Side-chain substitutions in a minibinder against toxin YafO

A tyrosine sat beside a leucine in a loop of the target, toxin YafO from Hahella. Helices supplied the rest of the site, including a phenylalanine, a methionine and several charged side chains. All structures and all changes in binding described here came from computation, not measurement.

Target sequence: MAVRLFYGKDIELQRHVPAVKKVIDAFEYYVNTGDPGRMFGKDVLTMRPRLAWEEKVKHVHLLDEKRFKIEKLHLRIQDRRTSDSFLLYCPGYLNPDYYMLLTIVWDNGHDFLRTDEKSLQKYAEEAFEFRMKW

Starting binder, 64 residues: MTVQEQVAILADINRKTDDPDVISVALDELLYIFNNTTDPDDRALVTEKIQEMKLKRKALRAAQ

Predicted starting complex, target first:
Amino acid sequence: MAVRLFYGKDIELQRHVPAVKKVIDAFEYYVNTGDPGRMFGKDVLTMRPRLAWEEKVKHVHLLDEKRFKIEKLHLRIQDRRTSDSFLLYCPGYLNPDYYMLLTIVWDNGHDFLRTDEKSLQKYAEEAFEFRMKW
Amino acid sequence: MTVQEQVAILADINRKTDDPDVISVALDELLYIFNNTTDPDDRALVTEKIQEMKLKRKALRAAQ
Repeated sequence: MAVRLFYGKDIELQRHVPAVKKVIDAFEYYVNTGDPGRMFGKDVLTMRPRLAWEEKVKHVHLLDEKRFKIEKLHLRIQDRRTSDSFLLYCPGYLNPDYYMLLTIVWDNGHDFLRTDEKSLQKYAEEAFEFRMKW
Repeated sequence: MTVQEQVAILADINRKTDDPDVISVALDELLYIFNNTTDPDDRALVTEKIQEMKLKRKALRAAQ
């Protein structure tokens, strides 16, 4: 099955921004090949709120090139690559090669995940609507 | 057992339960059926029930 990308409201409004386009292009490569390249680190399920977990909302950490070069040996294993930035996304339900990009958190990502349940619920609702269709 | 008969059993379970975890098990079974059938009418039937059950599960969790 071929990969297809879909965009939540936050990403759709920002697709023209070069940094966002770079993340989108790298993400397409990542899900097509399994290769996180230099941009993507740890990629894990979002455990709260419950709807986010049920709809398989994930956050994949975003790495900068300088940190990757300095910590290359310890970062060869994707699971050890962490940061305070991430891409929030989910796969399709009927179409596991389809992906919706929900938002990018550029800073304070751990605090966002711990405290911003209203925003997380909003993104989980977008994931739910996407996964009802796909 | 036909796809239609399997779906009817899972739909009856969904109709009778107020436990969202029971609905999750039934949804896993529907997804399995979907991935193992090629008939378009059967796939449409399964998709319709998946949508119905996901809506019910979401409503039940919101009421907690």

The binder faced the site with helices 2 and 3. Each step applied substitutions to the baseline, meaning the best design so far, which at first was the starting binder.

Step 1 combined D21N in helix 2 with K54E in helix 3. Binder D21 had grazed target R50, while K54 had formed a salt bridge with target E55 and lain against F128 and M132, near R131. Scored against the target, the variant showed a large predicted loss in affinity. No reliable pose emerged. An acid facing target E55 may have been repelled, though D21N could also have contributed.

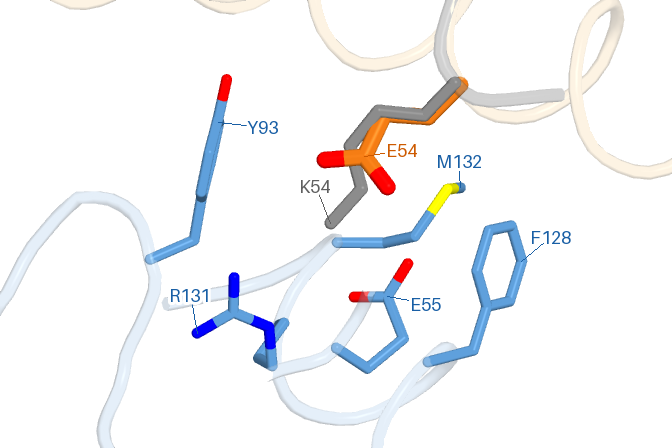
Binder K54E near target E55, F128, R131 and M132, with the old side chain gray, the new one orange and target residues blue. Dashes in these pictures mark polar contacts in a single prediction; the description keeps to bonds found in a majority of the models.

Step 2 made L55D and R57A in helix 3. L55 had rested on target F128 and M132, and R57 had salt-bridged target E54 and E55. With these swapped in, the binder ended up much weaker in the prediction. D55 only brushed M132 and A57 made no lasting contact. Losing both hydrophobic cover and charge pairing probably outweighed the contacts gained elsewhere.

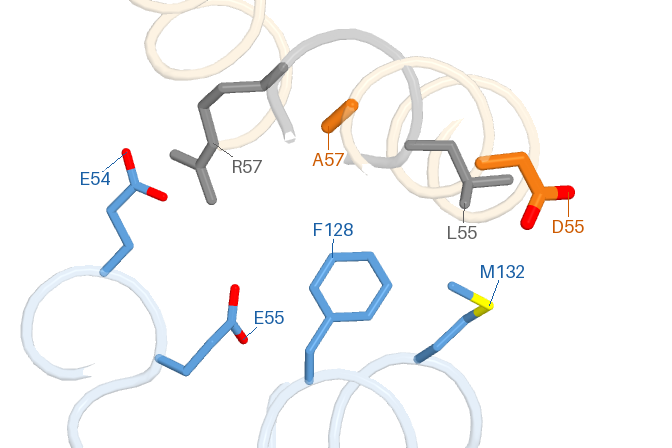
Binder L55D and R57A with target E54, E55, F128 and M132.

Step 3 paired K54V with K58A. Like K54, binder K58 had mixed packing with charge pairing, lying against target L51 and F128 and bridging to E125. Carrying the pair, the modelled complex appeared far less stable than the baseline. Its geometry was uncertain, but neither short, neutral replacement could have supplied a lysine's reach or charge.

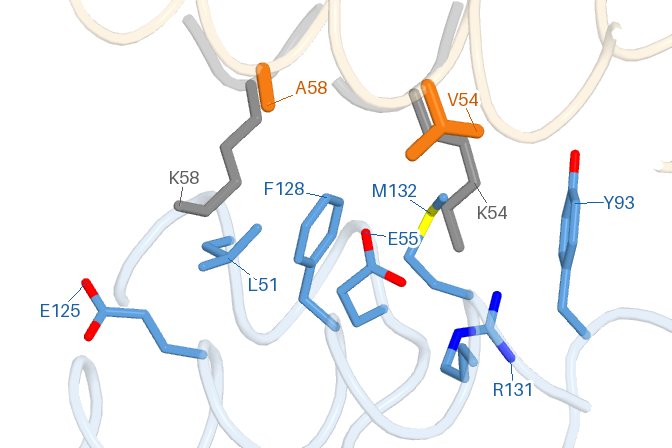
Binder K54V and K58A among target L51, E55, E125, F128 and M132.

Step 4 introduced L27A in helix 2 and I50E in helix 3. Both original residues had met the loop tyrosine, target Y93, L27 lightly and I50 closely. Predicted affinity fell sharply, and the binder could not be placed with confidence. Burying a carboxylate against an aromatic ring was a plausible cost, although it was not separated from L27A.

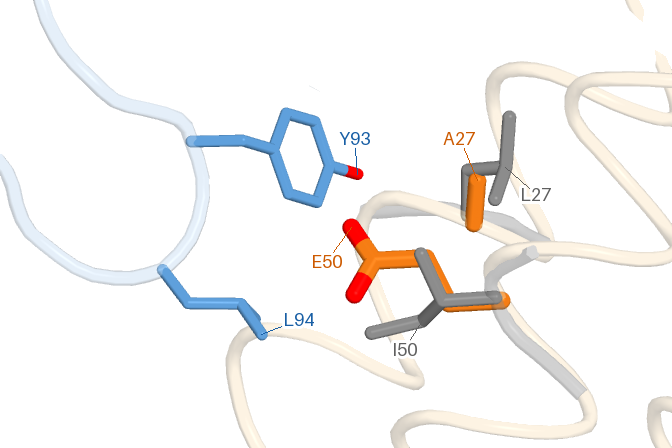
Binder I50E and L27A, overlaid on the baseline pose, beside target Y93 and L94.

Step 5 tried S24Y and Q51W. Binder S24 had skimmed target E54, while Q51 had touched target M132 and hydrogen-bonded to its backbone. The swaps gave a much weaker predicted binder. Each ring packed against the same partner, but the backbone bond disappeared, as did the bridge from binder R57 to target E55. The added bulk may have displaced useful polar contacts.

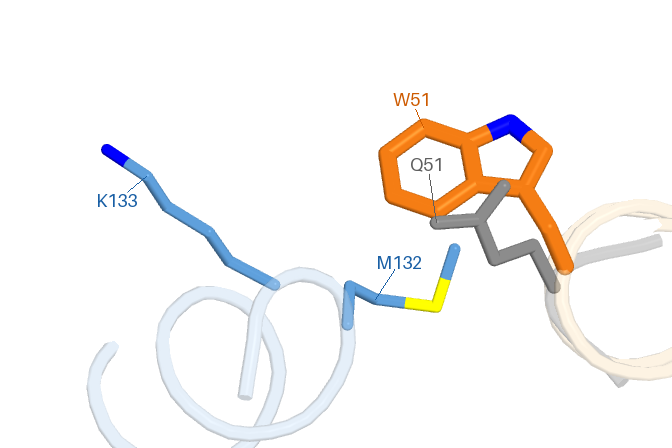
Binder Q51W beside target M132 and K133.

Step 6 applied K54F and K58I to the lysines that had shared target F128 and paired with E55 and E125. The computed complex looked far less stable than the baseline and had no dependable pose. Larger hydrophobic groups apparently could not replace the combination of a flexible carbon chain and a charged tip.

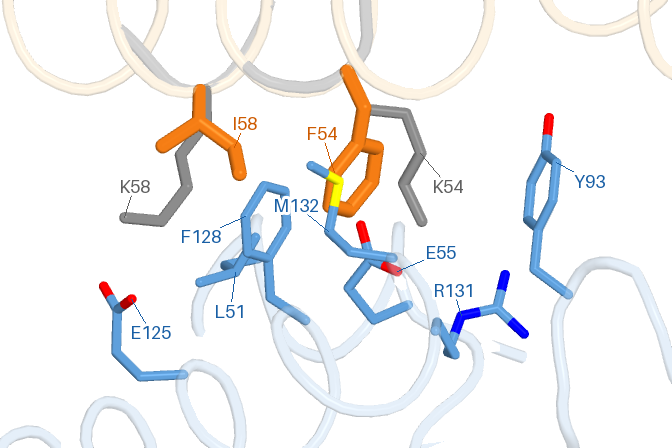
Binder K54F and K58I, overlaid on the baseline pose, with target L51, E55, E125, F128 and M132.

Step 7 joined L27V, F34I and K54A. In helix 2, L27 had brushed target Y93 and F34 had leaned on target L94, while K54 had spanned target E55, F128 and M132. The variant scored as a large predicted loss in affinity. No trustworthy arrangement was found. Removing K54 was again a suspect, but altered packing at the loop could also have mattered.

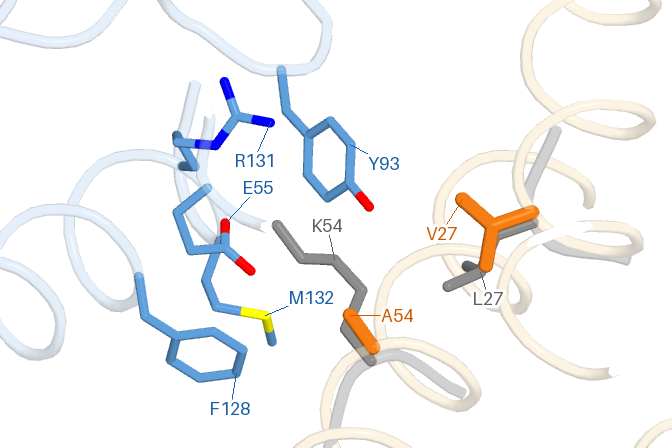
Binder K54A and L27V near target E55, Y93, F128 and M132.

Step 8 made F34I, I50Y and K58I. F34 and I50 had covered target L94 and Y93, respectively, and K58 had reached target L51, F128 and E125. With these in place, the design was predicted to bind much more weakly. Its pose was unresolved, leaving no contacts to distinguish a poor fit at the loop from the missing charge.

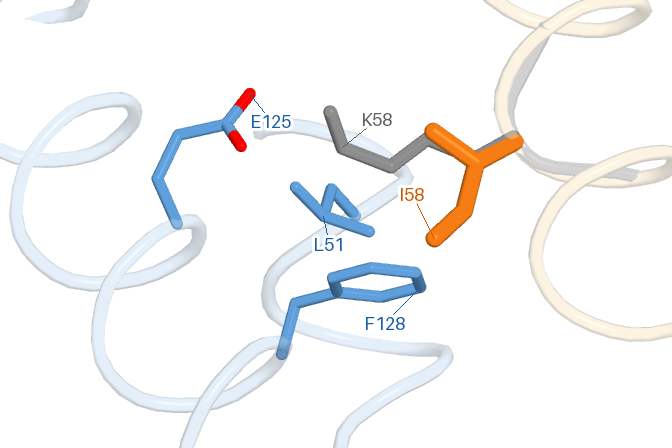
Binder K58I, overlaid on the baseline pose, with target L51, E125 and F128.

Step 9 combined L27N, at the light contact with target Y93, and L55A, at the leucine covering target F128 and M132. Carrying both, the modelled complex appeared less stable than the baseline. N27 gained a hydrogen bond to Y93, but A55 hardly reached F128. The new bond probably did not repay the lost nonpolar contact.

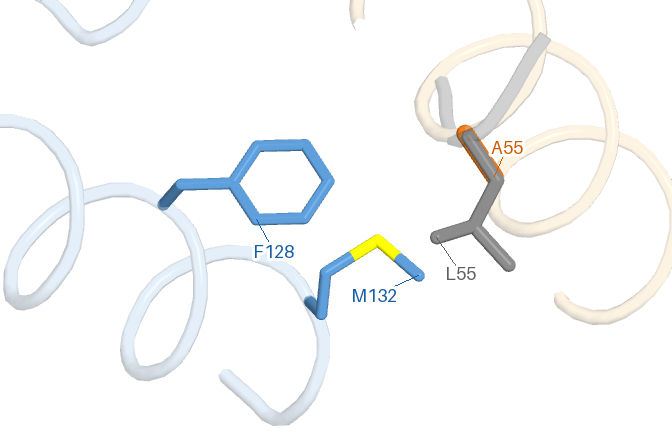
Binder L55A facing target F128 and M132.

Step 10 introduced L27S, F34M and R57E. L27 and F34 had faced the target loop, and R57 had paired with target E54 and E55. Computed affinity dropped steeply, and the starting design remained the baseline. The variant had no convincing pose. Repulsion between the new glutamate and the target's acids was a likely contributor.

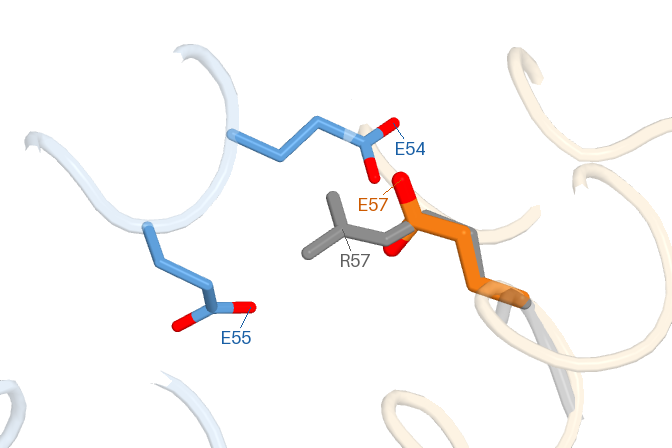
Binder R57E, overlaid on the baseline pose, beside target E54 and E55.

Step 11 made A26L, T47I and M53A. T47, in helix 3, had just reached target L94, while A26 and M53 had no persistent target contact. With these swapped in, the design ended up a stronger predicted binder and became the baseline. I47 packed against L94, and a backbone hydrogen bond appeared between binder L27 and target Y93. Isoleucine plausibly suited the nonpolar leucine better than threonine had, though the other substitutions might have helped through the binder's fold.

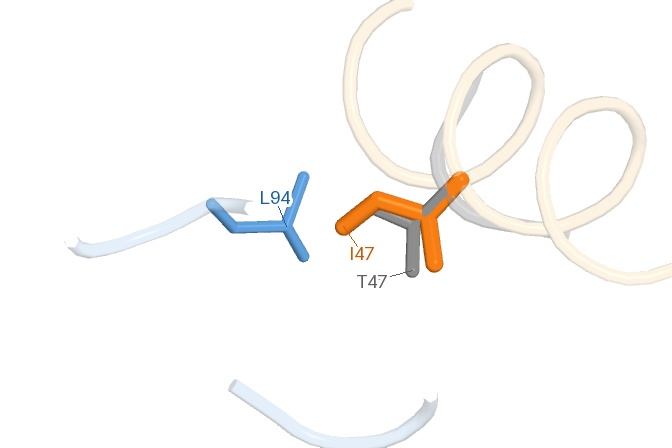
Binder T47I next to target L94.

Step 12 applied L45A, I47V and Q51R. L45 had lain away from the interface, I47 against target L94, and Q51 against target M132, bonded to its backbone. The modelled complex appeared more stable than the baseline, and all three were carried forward. V47 and R51 kept their predecessors' contacts and A45 added none, so the contacts did not explain the gain.

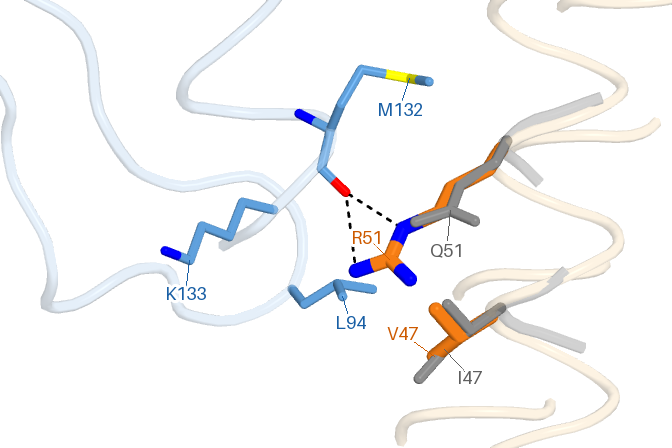
Binder Q51R and I47V with target L94, M132 and K133.

Step 13 tried I50T, R57A and R61Q. I50 had touched target Y93, R57 had bridged to target E54 and E55, and R61 had bridged to E54 while lying against target R50. The result was a large predicted loss in affinity. T50 and Q61 retained some packing, but the arginines' salt bridges vanished, along with one the baseline had by then formed between binder D21 and target R50. Lost charge pairing seemed the likeliest cause.

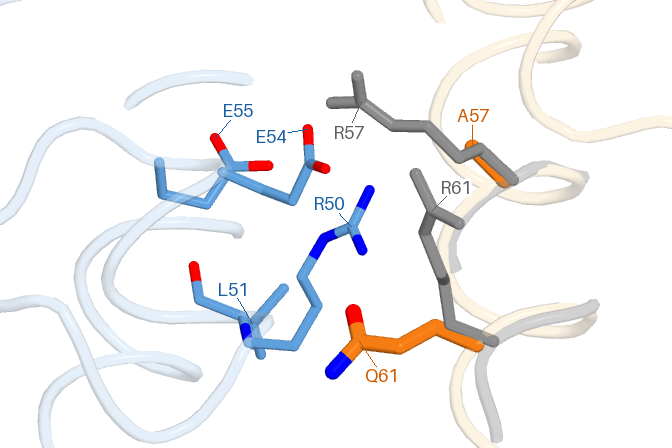
Binder R61Q and R57A near target R50, L51, E54 and E55.

Step 14 combined L27F, K54L and L55M. L27 had held the backbone bond with target Y93, K54 and L55 had shared target F128 and M132, and K54 had also paired with target E55. The binder came out much weaker in the prediction. Every new side chain packed against the target, yet the backbone bond and salt bridge were gone, suggesting that hydrophobic contact alone was insufficient.

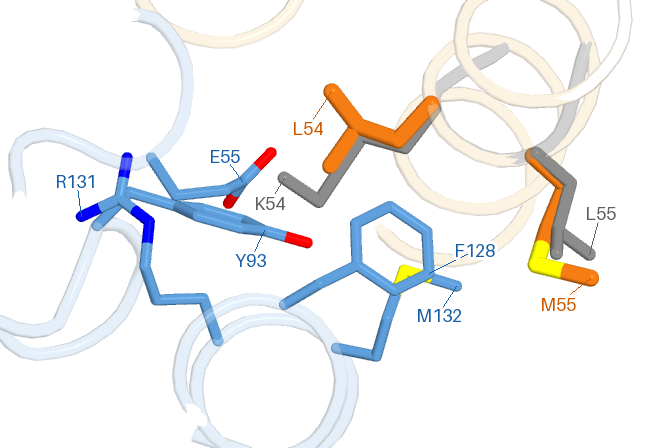
Binder K54L and L55M among target E55, Y93, F128 and M132.

Step 15 made V7L and R15K in helix 1, away from the target, and K54R at the lysine that bridged to target E55. Carrying these, the computed complex appeared less stable than the baseline. R54 kept that bridge and added contacts with target Y93 and R131, including a bond to the R131 backbone. The richer contacts did not account for the loss. A bulkier cation beside R131 may have been unfavorable, or the helix 1 changes may have been responsible.

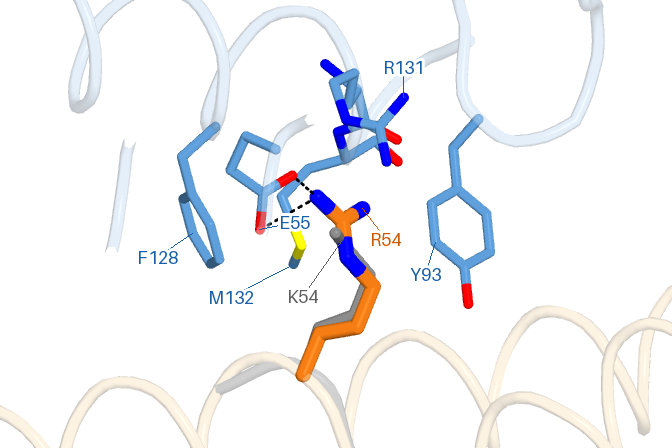
Binder K54R with target E55, Y93, F128, R131 and M132.

Step 16 introduced F34Y, R51L and R57D. F34 had rested on target L94, R51 had bonded to the target M132 backbone, and R57 had paired with target E54 and E55. Predicted affinity fell far below the baseline's. Y34 and binder L51 still packed, but the backbone bond was lost, D57 sat near the like-charged E54, and binder D21 lost its bridge to target R50. These polar changes probably drove the decline.

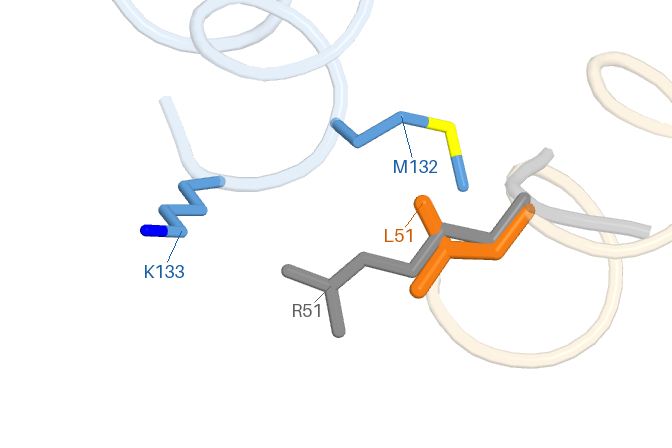
Binder R51L beside target M132 and K133.

Step 17 paired E29I with V47I. E29, in helix 2, had made no steady contact, and V47 had touched target L94. The swaps produced a stronger predicted binder, which became the baseline. I47 still met L94, and I29 stayed off the interface. The larger side chain might have fitted L94 more closely, but the reverse substitution had also accompanied a gain in step 12, so an indirect effect of E29I was equally plausible.

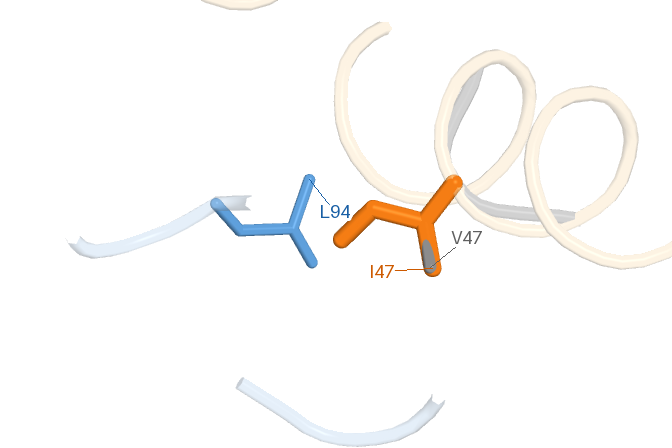
Binder V47I next to target L94.

Step 18 applied R51K, K58L and R61K. In this baseline, R51 had bonded to the backbones of target M132 and K133, K58 had bridged to target E125, and R61 to target E54. The modelled complex appeared far less stable than the baseline. K61 preserved the arginine's contacts, whereas K51 and L58 kept only their packing. The missing backbone bonds and E125 bridge were the probable costs.

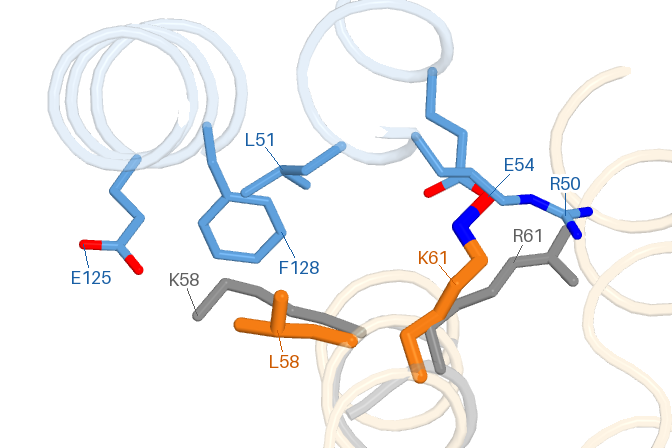
Binder K58L and R61K with target R50, L51, E54, E125 and F128.

The best design was the one from step 17, carrying A26L, E29I, L45A, T47I, Q51R and M53A. It was predicted to bind far better than the starting binder, and its interface was modelled with confidence.

Final sequence: MTVQEQVAILADINRKTDDPDVISVLLDILLYIFNNTTDPDDRAAVIEKIREAKLKRKALRAAQ

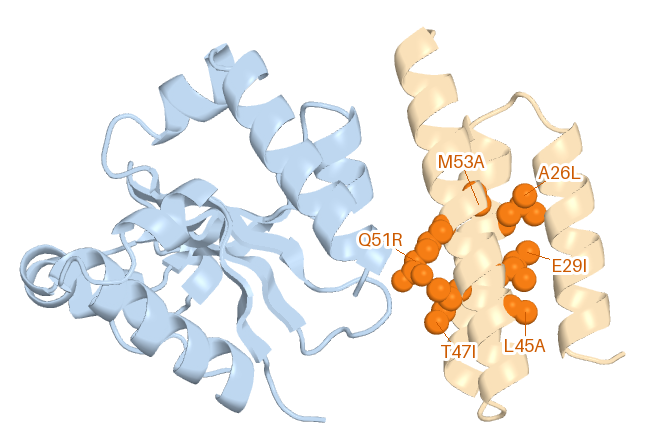
The whole final complex, with the target pale blue, the binder pale orange and side chains that differ from the start as orange spheres.

Taken together, the predictions favored nonpolar cover for the target loop, with binder L31 and I50 against Y93, F34 and I47 against L94, and a backbone hydrogen bond between L27 and Y93. Valine also served at position 47, and L31 was never varied. Over target F128 and M132 they favored a substantial hydrophobic side chain such as L55, beside a hydrogen-bond donor at position 51, arginine in the best design, that could reach the target backbone.

Along helix 3, the predictions favored long, positively charged side chains: K54 for target E55, R57 for target E54 and E55, K58 for target E125, and R61 for target E54. Binder D21 supplied the opposite charge for target R50. Because substitutions always came in groups, these preferences remained inferences. The patterns to avoid were acids at binder positions 50, 54, 55 or 57, truncation of L55 or R57, and hydrophobic replacements that kept the packing but gave up a salt bridge or backbone hydrogen bond.